# Nanobody substitutions against a winged helix-turn-helix domain-containing protein from Enterobacteriaceae

Target sequence: MSTISTDLIARIYAASELPLSNDELYREVQRETGMSDAELHELKEFGSDKTRTSGVKHKVRWFQHTLRQAGVIERVPEKRGVWRYS

Starting nanobody, numbered sequentially along the chain: DVQLVESGGGLVQPGGSLRLSCAASGRTSNILVMGWFRQAPGKAREFVVAILLNGKTKDAVSLEGRFTISRDNAKNTVYLQINSLRPEDTAVYYCASLSILALVYRDFEAYALYWGQGTLVTVSS

Folding the sequences together gives this model.
Amino acid sequence: MSTISTDLIARIYAASELPLSNDELYREVQRETGMSDAELHELKEFGSDKTRTSGVKHKVRWFQHTLRQAGVIERVPEKRGVWRYS
Amino acid sequence: DVQLVESGGGLVQPGGSLRLSCAASGRTSNILVMGWFRQAPGKAREFVVAILLNGKTKDAVSLEGRFTISRDNAKNTVYLQINSLRPEDTAVYYCASLSILALVYRDFEAYALYWGQGTLVTVSS
């Protein structure tokens, strides 16, 4: 059972033969960690305005952002929220 | 846990070539980045080259293309081909697995996760 980390996210993209949407990425994270649907969708508050969103998905997007800024993954042109290993 | 074992070091004349191997065992499905470092006598260990799962490489700028990394994913092995060997290439060569953060922060030794024991390359006439 894997812990959510930047290396996990990078590994998921590197192993995929096809670009992944954010939802597909979340499913792969769930598969790799063994977490339940309830855990994946558990809401948490974020930011000073206390926006409620999934804590797991928020963490995954943070690592995704880190990988994008470093050029490890890239956006698929004209497909919102779809990324591939560079 | 990952174990890395280097091999292929030895004594080589200037101008020669050598191929180093690094076999990985253990939880190898977690290995995304593999790299080579070297440590010459009396000097700090320095990064040589890394290779990602998809085959892309990142070289140290000063190596002038004489060092080529490759990988055989089926064998969980990476290779370092060293050409046009010079006496200043004399060093212990280490294989390492690296966090992807090594690439993000460009700090390769700080983000090395597992190290081999090293293999000595001596370039001497």

Nothing was measured in an assay; all structures and effects on binding are model predictions.

## Contacts made by the binding loops

Round 1 tested L53V in CDR2, where the binder's Leu53 rested against Ala14 on a target helix. Under this variant, the predicted interaction was essentially unaffected, and the starting sequence remained the working design. Val53 only grazed target Ala14 and Tyr85, while binder Leu32 gained contact with target Arg11. The gain may have offset the looser fit of the shorter side chain.

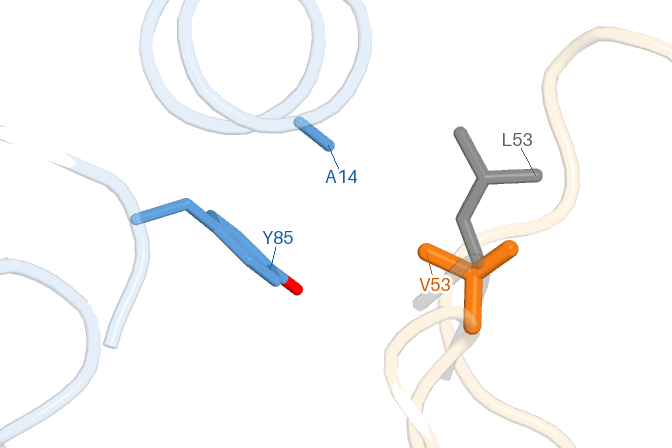
L53V beside target Ala14 and Tyr85, with the old side chain in gray, the new one in orange and target residues in blue. In every panel, a dashed line is a polar contact in that particular model; the text follows the consensus of the predictions, so the two can differ.

Round 2 introduced L101G in CDR3, where Leu101 lay against target Thr6. The substitution weakened the predicted interaction and was dropped. The variant could not be placed reliably on the target. Glycine removes the nonpolar side chain and loosens the backbone, either of which could have unsettled the loop.

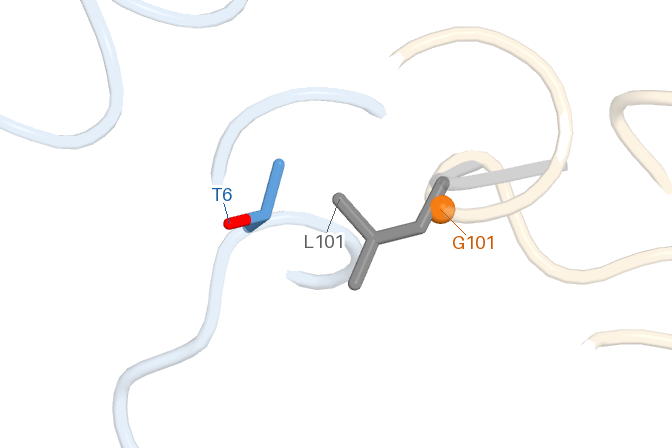
L101G beside target Thr6.

Round 3 combined L98G/V104L in CDR3. Leu98 had only brushed target Asp7, whereas Val104 sat against target Thr66 and Ala70. The pair made for a worse predicted binder and was discarded. No dependable binding geometry emerged. A more flexible loop or crowding by the longer leucine could have been responsible, but the two were not separated.

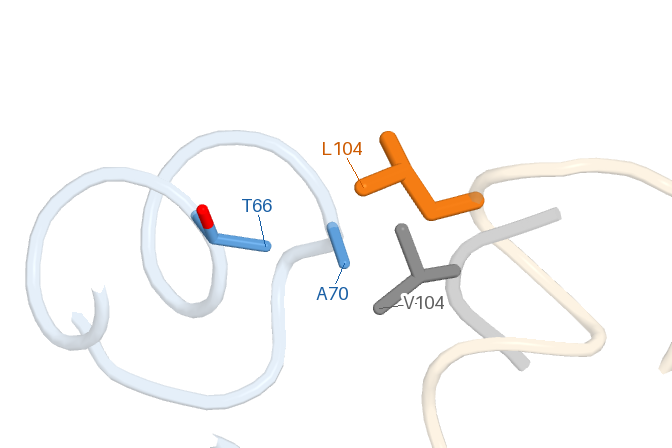
V104L beside target Thr66 and Ala70.

Round 4 tested L98R/S99G/L101S. In this stretch of CDR3, Leu98 skimmed target Asp7, Ser99 hydrogen-bonded to it, and Leu101 contacted target Thr6. With these changes, the binder was expected to hold the target more loosely, and they were not kept. Its position was uncertain. Removing both a hydrogen-bonding hydroxyl and a nonpolar contact plausibly outweighed any attraction between the new arginine and Asp7.

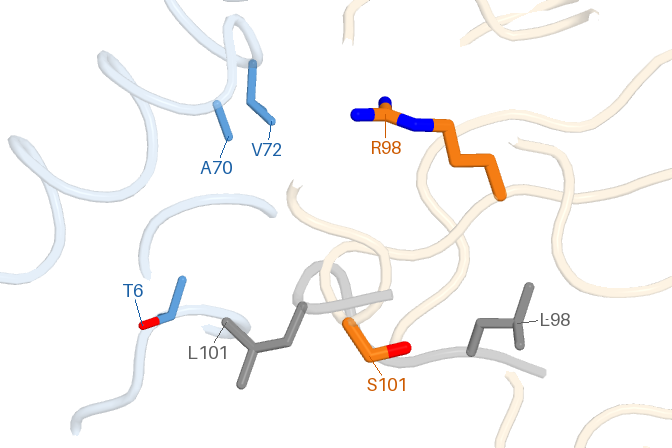
L101S and L98R with target Thr6, Ala70 and Val72.

Round 5 applied L101V to the leucine lying against target Thr6. It appeared to impair modelled binding and was rejected. Again, the complex was poorly defined. Since both valine and glycine fell short, nonpolar character alone seemed insufficient here, and leucine's reach or shape probably mattered.

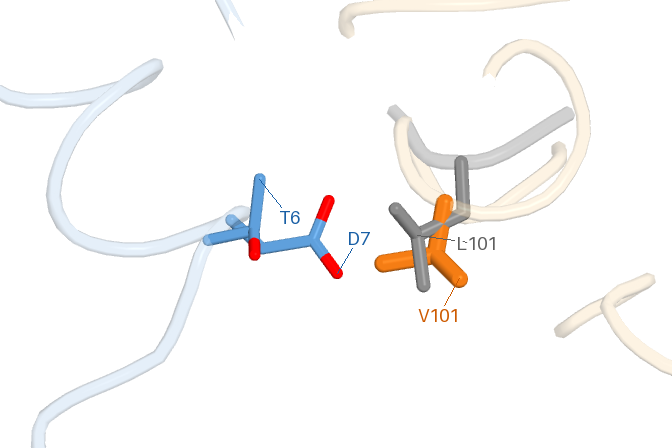
L101V beside target Thr6 and Asp7.

Round 6 paired L32Y/L53M, replacing the CDR1 leucine on target Ala10 and the CDR2 leucine on target Ala14. Under this variant, the computed interaction was disfavoured, so the working design stood. No reliable arrangement was found. A helix face bearing small alanines lets the binder approach closely and may have left little room for tyrosine, although methionine could also have contributed.

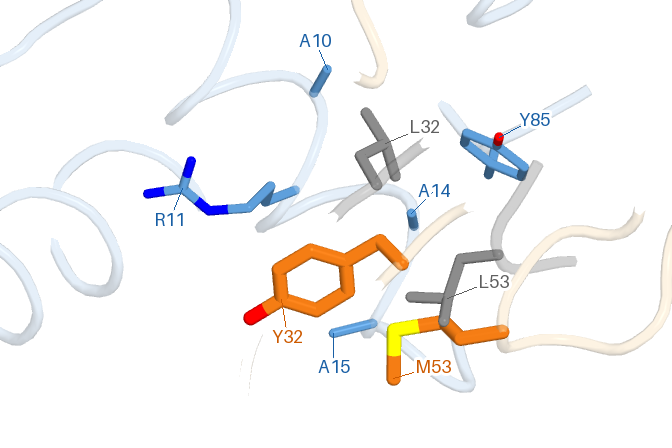
L32Y and L53M with target Ala10, Arg11, Ala14, Ala15 and Tyr85.

## The Tyr85 strand and the neighbouring helices

Round 7 introduced L52Q in CDR2, where Leu52 made only glancing contact with Tyr85 on a target strand. This substitution strengthened the predicted interaction and entered the working design. Gln52 hydrogen-bonded to Tyr85, and binder Leu32 gained contact with target Arg11. Tyrosine offers polar groups as well as a ring, and the glutamine amide probably exploited a partner that leucine could not.

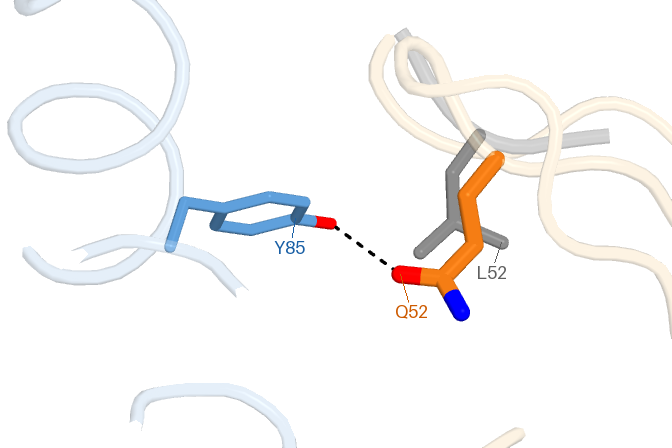
L52Q beside target Tyr85.

Round 8 combined N30W/K56F/I100K across all three loops. Asn30 lay against target Arg11 and hydrogen-bonded to it, while Lys56 bonded to the backbone of target Ser86. Ile100 nestled among target Thr6, Asp7, Ala10, Leu67 and Val72, with a backbone hydrogen bond to Asp7. The combination made for a far worse predicted binder and was set aside. The variant had no trustworthy placement. Putting a charged lysine into a largely nonpolar site was a plausible cause, but the aromatic replacements also removed polar contacts.

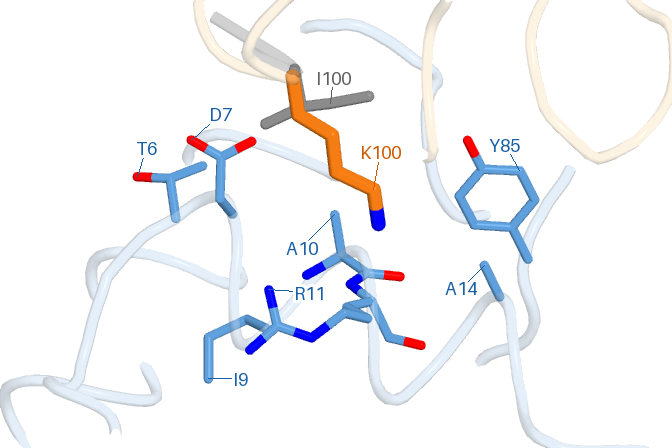
I100K, with the variant laid onto the earlier design's pose, among target Thr6, Asp7, Ile9, Ala10, Arg11, Ala14 and Tyr85.

Round 9 tested L101I/V104T, altering the CDR3 residues that met target Thr6 and the Thr66 and Ala70 patch, respectively. With both in place, the binder was predicted to bind much more loosely, and neither was retained. The docking was unresolved. Isoleucine, like valine, branches close to the backbone and may have fitted poorly at position 101, while threonine made a nonpolar contact more polar. Their separate effects were unknown.

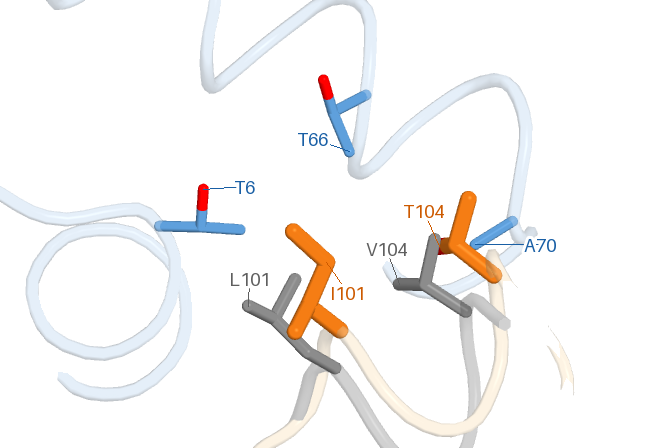
V104T and L101I with target Thr6, Thr66 and Ala70.

Round 10 revisited L53V, now alongside Gln52, in a design where Leu53 made only marginal contact with target Ala14. The substitution appeared to improve predicted binding and was carried forward. Val53 settled against target Tyr85. Because the same change had been neutral in round 1, Gln52 may have positioned the loop so that a compact side chain could meet the ring.

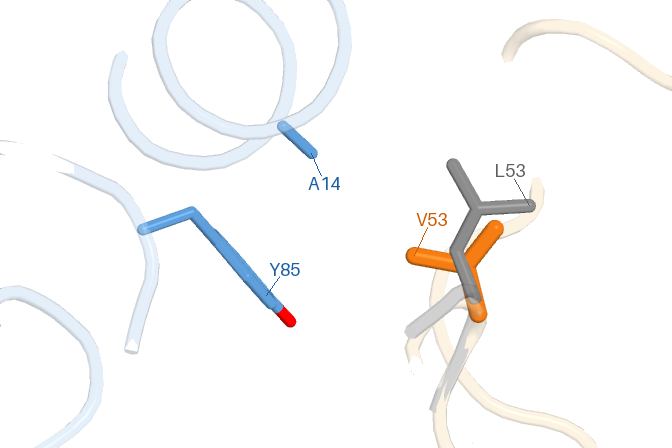
L53V beside target Ala14 and Tyr85.

## The helix bearing Asp7 and Ala10

Round 11 tested S99A, replacing the CDR3 serine that hydrogen-bonded to target Asp7. Under this variant, the modelled interaction was strongly disfavoured, and serine was kept. Ala99 retained only a faint contact with Asp7. As the residues differ by just a hydroxyl, the result pointed to that hydrogen bond as an anchor for the loop.

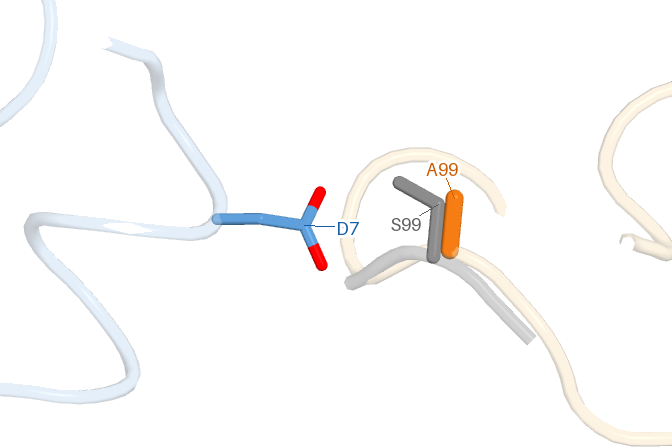
S99A beside target Asp7.

Round 12 paired L32Q/K56S. Leu32 lay against target Ala10 and Arg11, and Lys56 by then only brushed target Ser86. The pair greatly weakened the predicted interaction and was dropped. Gln32 kept leucine's contacts and added a hydrogen bond to the Arg11 backbone, whereas Ser56 had no persistent target contact. The contacts did not readily explain so large a loss; burying a polar amide may have been costly, but neither change was tested alone.

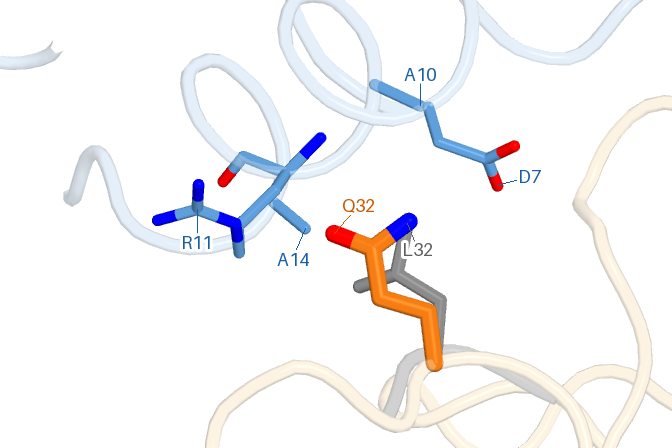
L32Q with target Asp7, Ala10, Arg11 and Ala14.

Round 13 introduced I100V at the CDR3 residue seated among target Thr6, Asp7, Ala10, Leu67 and Val72. It made for a practically unchanged binder in the predictions, so Ile100 stayed. Val100 preserved the contacts with Thr6, Asp7 and Ala10 and the backbone bond to Asp7, but no longer reached Leu67 or Val72. Those more distant contacts therefore seemed to contribute little.

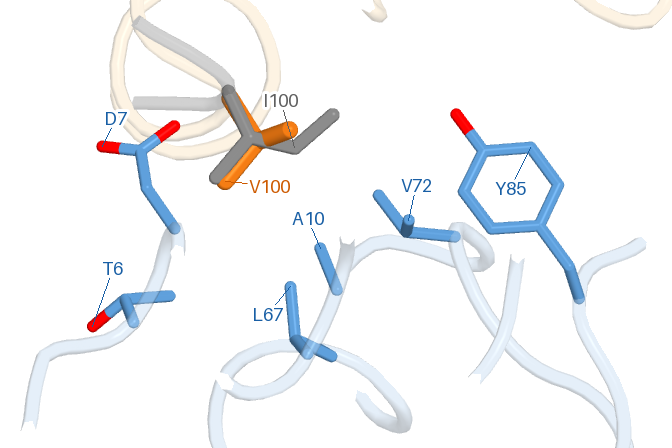
I100V among target Thr6, Asp7, Ala10, Leu67, Val72 and Tyr85.

## The rim and core of the interface

Round 14 combined K58Y/R106G, in CDR2 and CDR3, where neither original residue contacted the target consistently. Once these were introduced, the binder was expected to bind more tightly, and both joined the working design. The new residues also stayed clear of the target, although binder Gln52 now packed against target Tyr85. Any benefit was presumably indirect, through loop shape or reduced positive charge, and could not be assigned to either substitution.

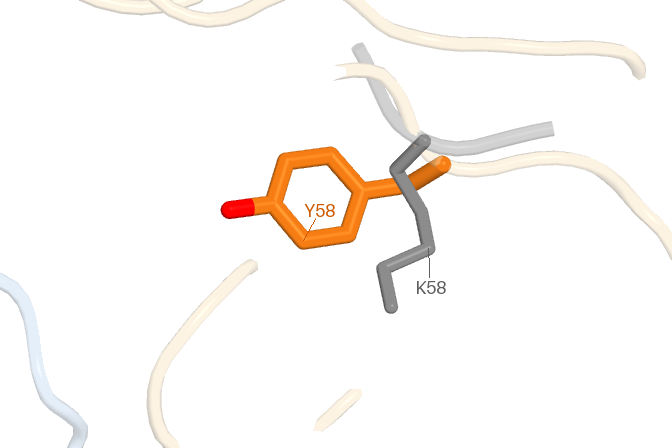
K58Y, with no target residue close enough to be drawn.

Round 15 tested I31P/L103V/L113D, changing a CDR1 residue and two CDR3 residues that had no lasting target contacts. The set appeared to improve computed binding and was adopted. Pro31 remained away from the target, Val103 lightly touched target Val72, and Asp113 lay near the similarly charged target Asp7. Binder Asn30 also lost its hydrogen bond and packing with target Arg11. These contacts did not account for the gain, which may have reflected changes in loop conformation, such as stiffening by proline.

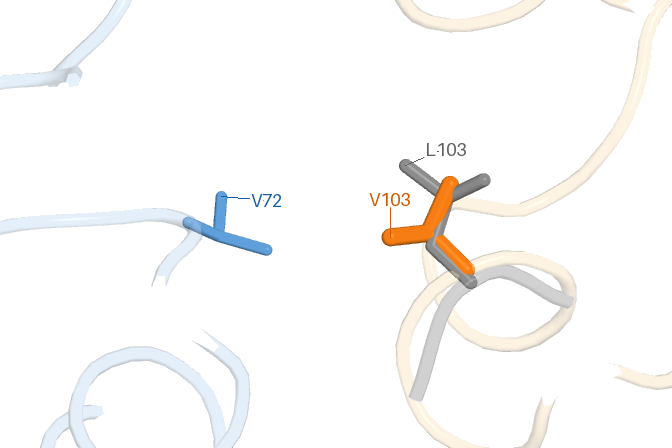
L103V beside target Val72.

Round 16 combined L32E/Q52F/V104Y. Leu32 contacted target Ala10 and Arg11, Gln52 hydrogen-bonded to target Tyr85, and Val104 rested on target Thr66 and Ala70. Under this variant, the predicted interaction was heavily disfavoured, and the working design was left unchanged. No credible binding mode was obtained. A charge at a nonpolar contact, loss of the glutamine amide and a bulky ring in valine's place could each have contributed.

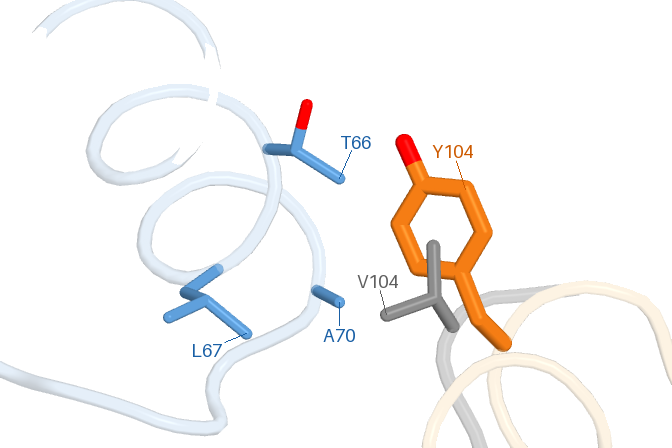
V104Y, with the variant laid onto the earlier design's pose, beside target Thr66, Leu67 and Ala70.

## The resulting design and the target's preferences

The best design was that of round 15, carrying I31P/L52Q/L53V/K58Y/L103V/R106G/L113D. It was predicted to bind far better than the starting nanobody, with a confidently modelled interface.

Final sequence: DVQLVESGGGLVQPGGSLRLSCAASGRTSNPLVMGWFRQAPGKAREFVVAIQVNGKTYDAVSLEGRFTISRDNAKNTVYLQINSLRPEDTAVYYCASLSILAVVYGDFEAYADYWGQGTLVTVSS

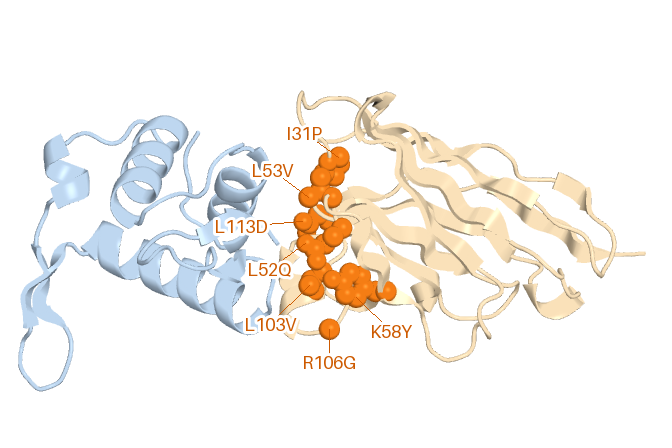
The whole final complex, with the target in pale blue, the binder in pale orange and side chains that differ from the start as orange spheres.

The predictions favoured a CDR3 fitted closely to the target's helices. The binder needed a hydroxyl at position 99 to bond with target Asp7, isoleucine or valine at 100 against target Thr6, Asp7 and Ala10, and leucine at 101 against Thr6. Binder Val104 on target Thr66 and Ala70, and Leu32 on target Ala10 and Arg11, also seemed best retained, although they were only replaced in combinations. At target Tyr85, the models favoured a hydrogen-bonding Gln52 together with a compact Val53, alongside binder Asn54, which contacted Tyr85 and bonded to the backbone of target Ser86.

The predictions argued against removing the Ser99 hydroxyl or shortening Leu101 and, less directly, against charged, polar or bulky aromatic residues at the nonpolar contacts. An added hydrogen bond was no guarantee of improvement, whereas some changes outside the direct contacts were favoured as groups. Like charges remained between binder Arg27 and target Arg11, and between binder Asp113 and target Asp7; these were tolerated in the model, with no evidence that they helped.